The target is a co-chaperone DjlA N-terminal domain-containing protein from Myxococcota.

Target sequence: MNFDARLLTTFQAIHAKPSPAEASAIIDVARLAAAADKRSDIAETMVLIGISHMICEMAGIQDLDLSHKIDANRLLSIGEHLVPNGARELAFACAYLVVFQDLDLTPEEKQLIDALPGALVLDPDRAKQLGTEMEALVRSSRG

Starting binder sequence: NEEEEKEELEEILEELRAIALQIFYNFYRYIMKLKEEGGEEAEEEAEELMEVFEAIIEFAEEIFKELEKEIQ

The two are predicted to dock like this:
Amino acid sequence: MNFDARLLTTFQAIHAKPSPAEASAIIDVARLAAAADKRSDIAETMVLIGISHMICEMAGIQDLDLSHKIDANRLLSIGEHLVPNGARELAFACAYLVVFQDLDLTPEEKQLIDALPGALVLDPDRAKQLGTEMEALVRSSRG
Amino acid sequence: NEEEEKEELEEILEELRAIALQIFYNFYRYIMKLKEEGGEEAEEEAEELMEVFEAIIEFAEEIFKELEKEIQ
């Protein structure tokens, strides 16, 4: 089974049919993760684009606005849109995948990943499990 | 002052990154739709376009790295 098929299956098990508002909020969380260390990174950009495509297809939407600013008002709106536990879990999983592409986390990325479960109101043990699953997916794609 | 100018330049760079991300995403969507809807010839074209896509992103990354250095 190729990596994209395994990733889709994993995402669907977490939250199969995000609404359009949930999809936009999930991707905004992933965009924030990609920006955490303020470095340009082609691998993170490629993963973010691929994840955005997959989430968009899962939500059944044709277009996704990736150019809007994520300011304080948008952060509140993200919290209001990520109501189902599955949507919050999927947002965390996407953020994790974006930052873990080189099998390492910078201190800034680790600080973000450590803080994100609280911000998303996720059970800490479940967030750790999700992170472990994402690491396993990335490692299997390398090998 | 210099601190305010640096903050404004960083905001502009962030906006440029978001615009670039949107453009790259739209191109990726086009490639994937071509691959999904076309036959064997379209799949081969999509693979060639994917190589161009990756090269364009790599080039853009180098430009953003240079812009980040100039803001420092």

All structures and outcomes here are computed predictions, not measurements.

Problem: The binder mutation Y28T is predicted to impair recognition of the target. True?

Solution: True, and severely. In the starting design, which is the first reference, Y28 on binder helix 1 lies against target I49 and H53. The candidate yields no reliable bound structure, so its contacts are unknown, but a short threonine probably cannot cover the same surface.

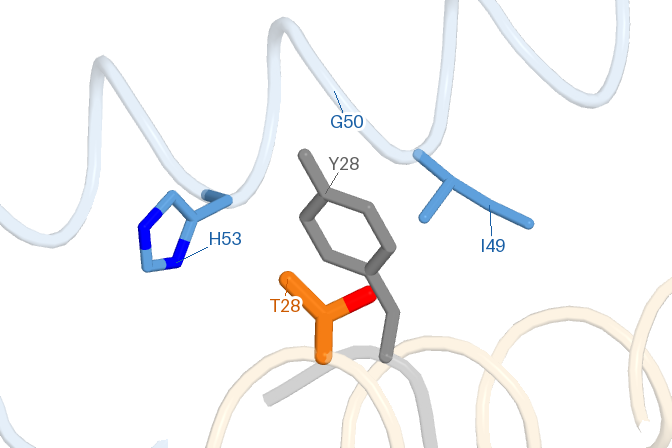
Y28T overlaid on the earlier design's pose, with the old side chain gray, the new one orange, and target I49, G50 and H53 blue. Here and below, any dashes link polar atoms that lie close in one sampled model; the description keeps to bonds found in a majority of the models.

Problem: My budget covers only candidates with better predicted binding. Does R29H with E61M qualify?

Solution: It doesn't; predicted binding is flat. Binder R29 forms a salt bridge with target E57 and hydrogen bonds to H53 and the Q62 backbone, whereas histidine only grazes H53 and Q62. On helix 2, M61 keeps target I42 but leaves S40, which now hydrogen-bonds to binder E68. Gains may offset losses, and neither mutation is kept.

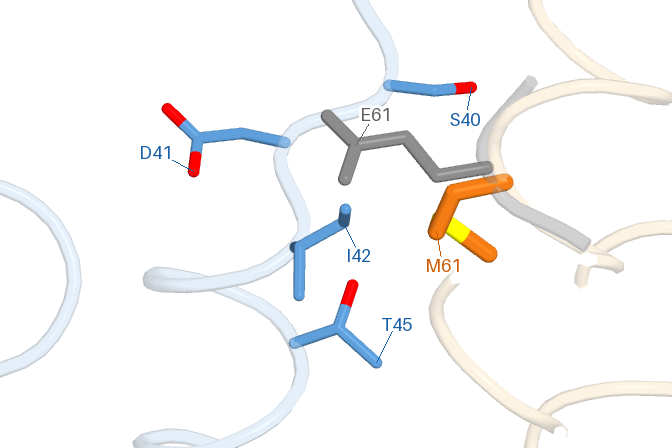
E61M beside target S40, D41, I42 and T45.

Problem: Tell me whether N26R with E61F leaves predicted binding better or worse than the reference.

Solution: Far better. Binder N26 has no lasting target contact, while R26 forms a salt bridge with target D63. F61 extends the glutamate's contacts with target S40 and I42 to D41 and T45, although binder F53 loses target I49. Pairing opposite charges and covering I42 with a nonpolar ring could both help, and their shares cannot be separated. This candidate becomes the reference.

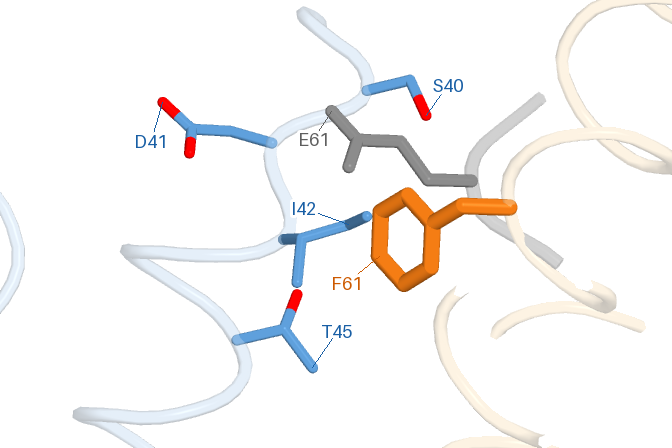
E61F beside target S40, D41, I42 and T45.

Problem: Does Y25T weaken or strengthen the predicted association with the target?

Solution: It weakens it. Y25, on binder helix 1, rests against target S52, L64 and L66 and hydrogen-bonds to the L64 backbone. Threonine retains only L66. Binder R29 gains backbone hydrogen bonds to target H53 and I61, but these apparently cannot replace the ring's packing.

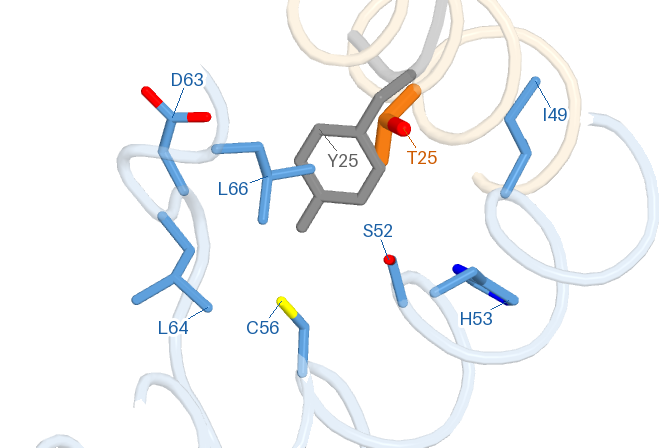
Y25T with nearby target residues including S52, L64 and L66.

Problem: Q22Y is expected to impair recognition of the target. True?

Solution: True, by a wide margin. Q22, on binder helix 1, hydrogen-bonds to the backbone of target L64, L66 and S67. Tyrosine still lies along this loop and hydrogen-bonds to D63, but the backbone bonds vanish. Glutamine's amide can both donate and accept, which probably suits an exposed backbone better than a bulky ring does.

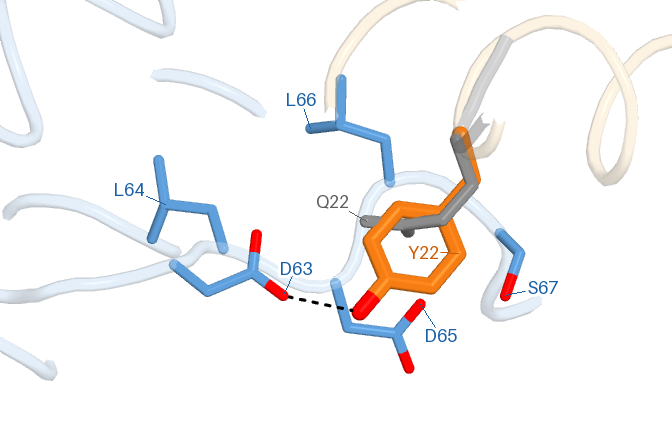
Q22Y beside the target loop from D63 to S67.

Problem: I can pay only for predicted improvements. Does Y25F qualify?

Solution: It qualifies; predicted binding goes up. Removing the hydroxyl costs the hydrogen bond to target L64, yet the ring keeps S52, L64 and L66 and adds H53, C56 and D63. Binder Q22 also gains a hydrogen bond to target D63, and binder R29 one to the I61 backbone. The ring seems to settle better without its polar tip. Y25F joins the reference.

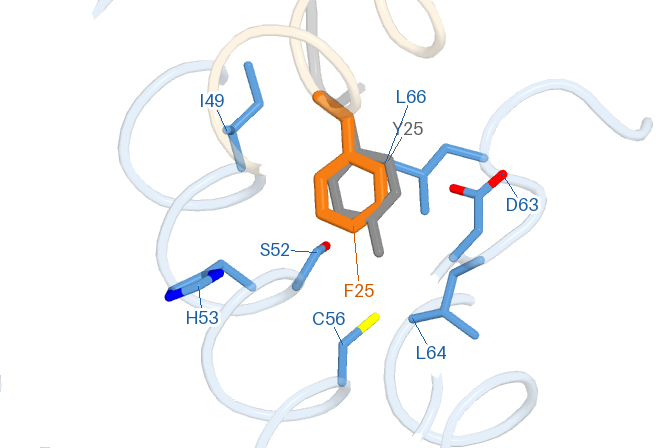
Y25F among target S52, H53, C56, D63, L64 and L66.

Problem: Is predicted binding better or worse than the reference with F53Y and E54K?

Solution: Neither; it looks about equal. On binder helix 2, F53 rests on target M46, whereas Y53 only brushes I49. K54 reaches M46, where the glutamate made no stable contact. One contact may simply replace another, and the reference stands.

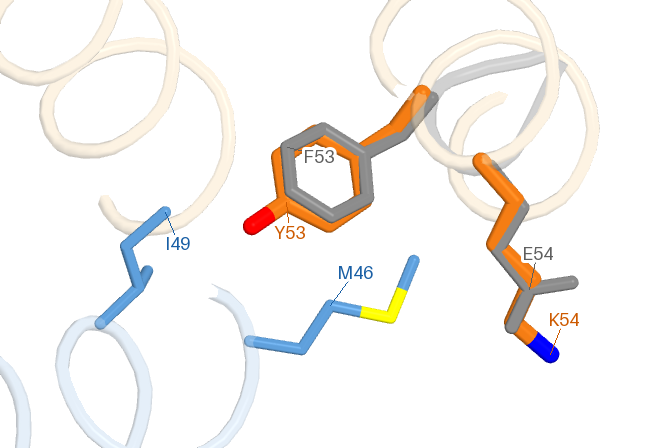
F53Y and E54K near target M46 and I49.

Problem: Does L21Y weaken or strengthen the modelled association?

Solution: It weakens it. L21, on binder helix 1, nestles against target L48, I49 and L66. Tyrosine gives up this hydrophobic cluster and meets T45 instead, suggesting that it is too long or rigid for the space.

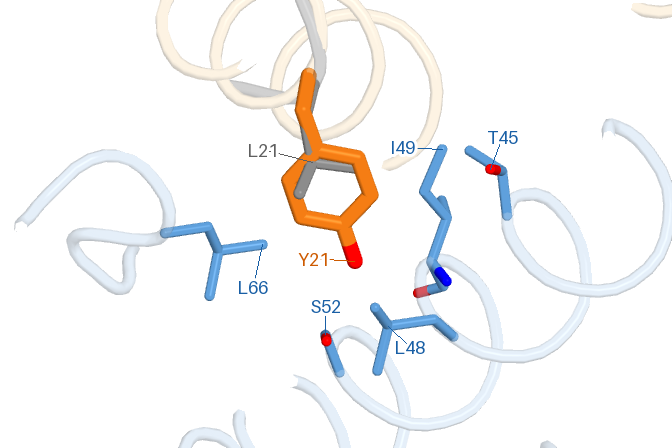
L21Y near target T45, L48, I49 and L66.

Problem: F25A with K33E is predicted to impair recognition. True?

Solution: True, and the loss is large. Alanine leaves the site of binder F25 nearly empty, just skimming target I49 and L66, and binder R29 loses target H53. On the same helix, E33 gives up the lysine's faint contacts with target E57 and Q62. The missing ring is a likely cause, but a negative charge near E57 could contribute.

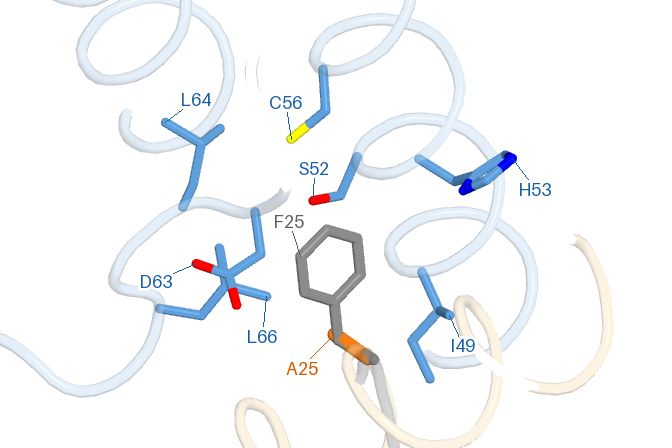
F25A with surrounding target residues including I49, H53 and L66.

Problem: Only stronger predicted binders fit my budget. Does I19M with F25L qualify?

Solution: It doesn't; predicted binding goes down. Binder position 19, on helix 1, hardly reaches target S67 with either side chain. L25 keeps target S52, H53 and L66 but loses C56, D63 and L64, and binder Q22 loses its bond to the S67 backbone. Although the mutations come together, the contacts suggest that leucine underfills the ring's site.

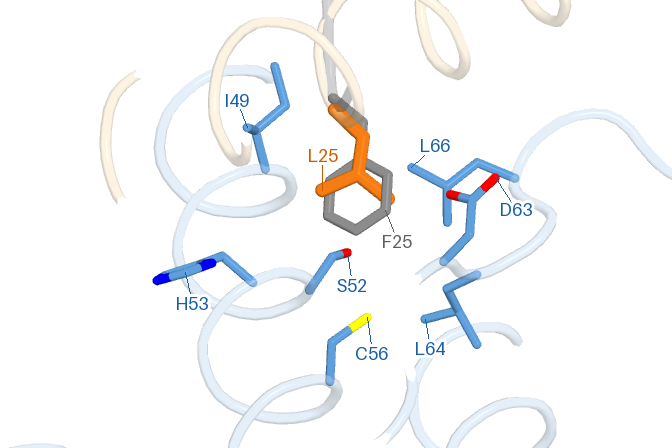
F25L among target S52, H53, C56, D63, L64 and L66.

Problem: Tell me whether F24M makes predicted binding better or worse than the reference.

Solution: Neither; it is about the same. Both side chains at this helix 1 position only graze target I49, so little seems to be at stake. Binder F25 loses target D63 without evident cost. The mutation is not kept.

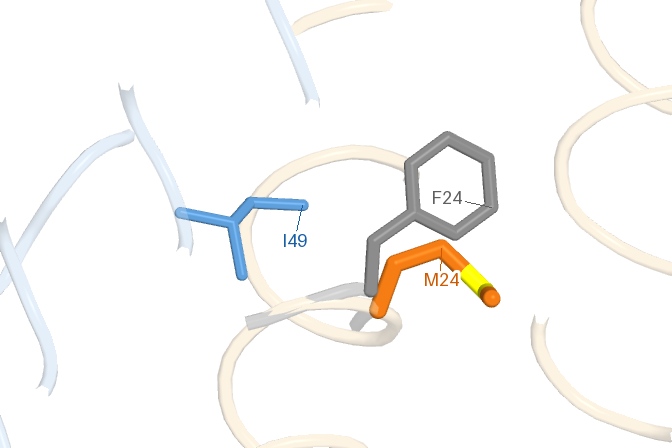
F24M beside target I49.

Problem: Does E15D with F53Y weaken or strengthen the predicted association?

Solution: It does neither. D15, on binder helix 1, forms a salt bridge with target K69 where the glutamate had no regular partner. Y53 again trades target M46 for a light touch on I49. These effects may be small or may cancel, and the reference is unchanged.

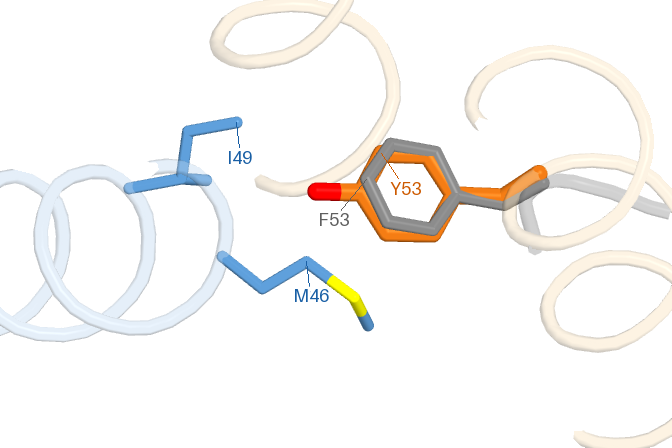
F53Y near target M46 and I49.

Problem: F25W is expected to impair recognition of the target. True?

Solution: True, predicted recognition is impaired. Tryptophan keeps target S52, H53, C56 and L66, adds I49, and hydrogen-bonds to D63 and the L64 backbone. Meanwhile binder Q22 loses its bond to target D63, and binder I57 leaves target I42. The contacts do not clearly explain the decline, though the larger ring may shift the binder.

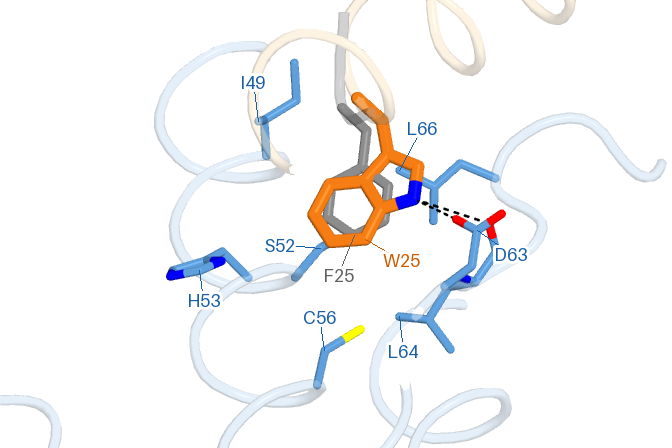
F25W among target I49, S52, H53, C56, D63, L64 and L66.

Problem: My budget is reserved for gains in predicted binding. Does F25Y with M32T qualify?

Solution: It doesn't; predicted binding falls sharply. Restoring tyrosine removes the ring's contacts with target H53, C56 and D63, along with the hydrogen bonds that came with Y25F. T32, on binder helix 1, still touches target H53 as methionine does. Undoing Y25F alone means a more moderate loss, so M32T probably adds to it, for reasons the contacts leave unclear.

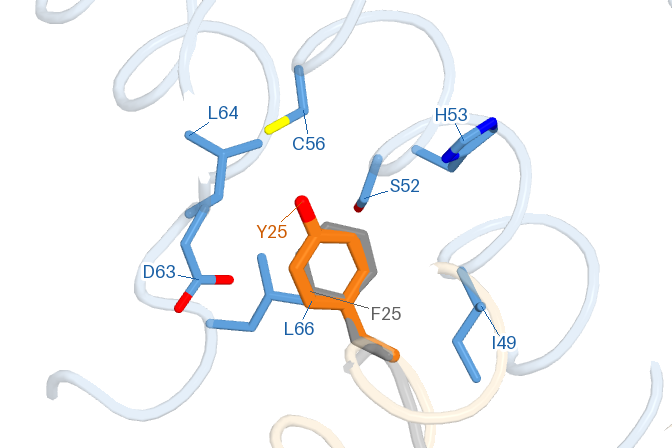
F25Y among target S52, H53, C56, D63, L64 and L66.

Problem: Compared with the reference, is predicted binding better or worse with Y28E and K33R?

Solution: Far worse. Binder Y28 covers target I49, G50 and H53, while glutamate keeps only H53, with a hydrogen bond. R33 gains a salt bridge to target E57, but binder Q22 and R26 lose contacts with target D63, and binder R29 leaves C56. Given Y28T, losing the ring is the likelier cause, though this pair does not isolate it.

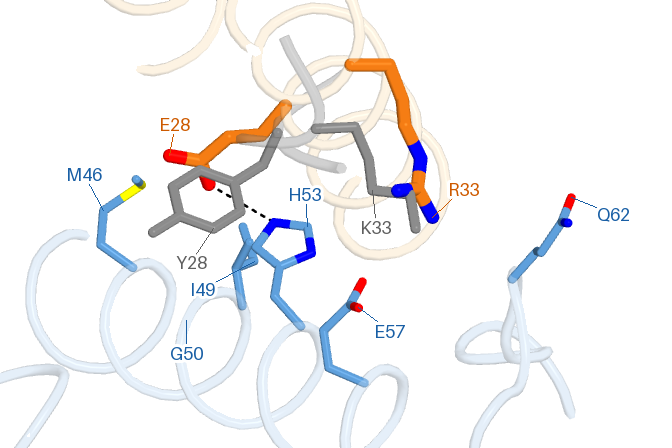
Y28E and K33R near target I49, G50, H53 and E57.

Problem: Does F24L weaken or strengthen the computed association?

Solution: It does neither. Leucine, like phenylalanine and methionine, only skims target I49. Binder F25 and I57 gain target I49 and T45 respectively, while binder Q22 and F25 lose D63. Position 24 appears tolerant of these nonpolar swaps, and the reference stays.

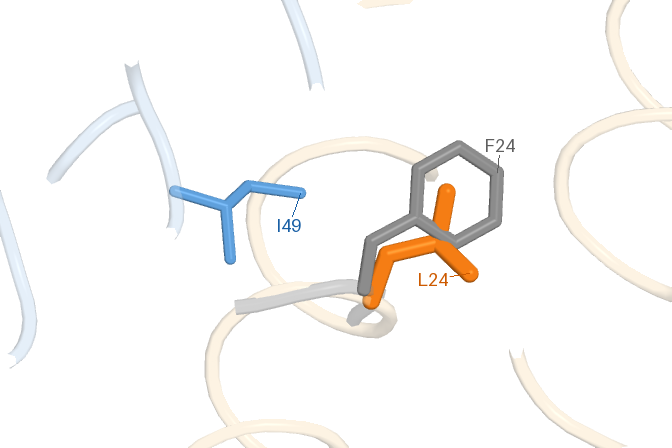
F24L beside target I49.

The best design overall carries Y25F, N26R and E61F, and is predicted to bind far better than the start, with a confidently modelled interface.

Final binder sequence: NEEEEKEELEEILEELRAIALQIFFRFYRYIMKLKEEGGEEAEEEAEELMEVFEAIIEFAFEIFKELEKEIQ

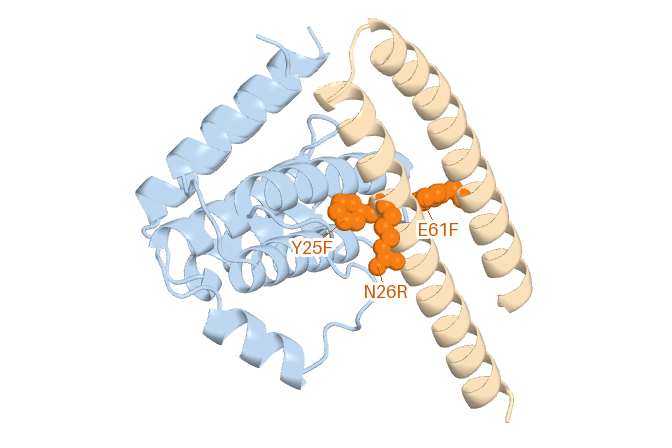
The final complex, with the target pale blue, the binder pale orange, and side chains that differ from the start as orange spheres.

For this target, the predictions favor an interface carried mainly by binder helix 1. Position 25 does best with phenylalanine, set among target S52, H53, C56, L64 and L66. Position 21 suits leucine against target L48, I49 and L66, position 22 suits glutamine bonding to the backbone of the target's L64 to S67 loop, and position 28 suits a broad ring over target I49, G50 and H53. Binder R26 at target D63 and binder F61 over target I42 and T45 are favored as a pair. Binder R29 and M32 also lie against target H53, but their individual worth is unresolved.

The predictions argue against tyrosine at binder positions 21 and 22, small or acidic residues at 28, and smaller, larger or hydroxyl-bearing replacements for F25. Binder positions 15, 24, 53 and 54 look tolerant of the changes tried. A new hydrogen bond or salt bridge is not expected to repay the loss of a well-fitted ring.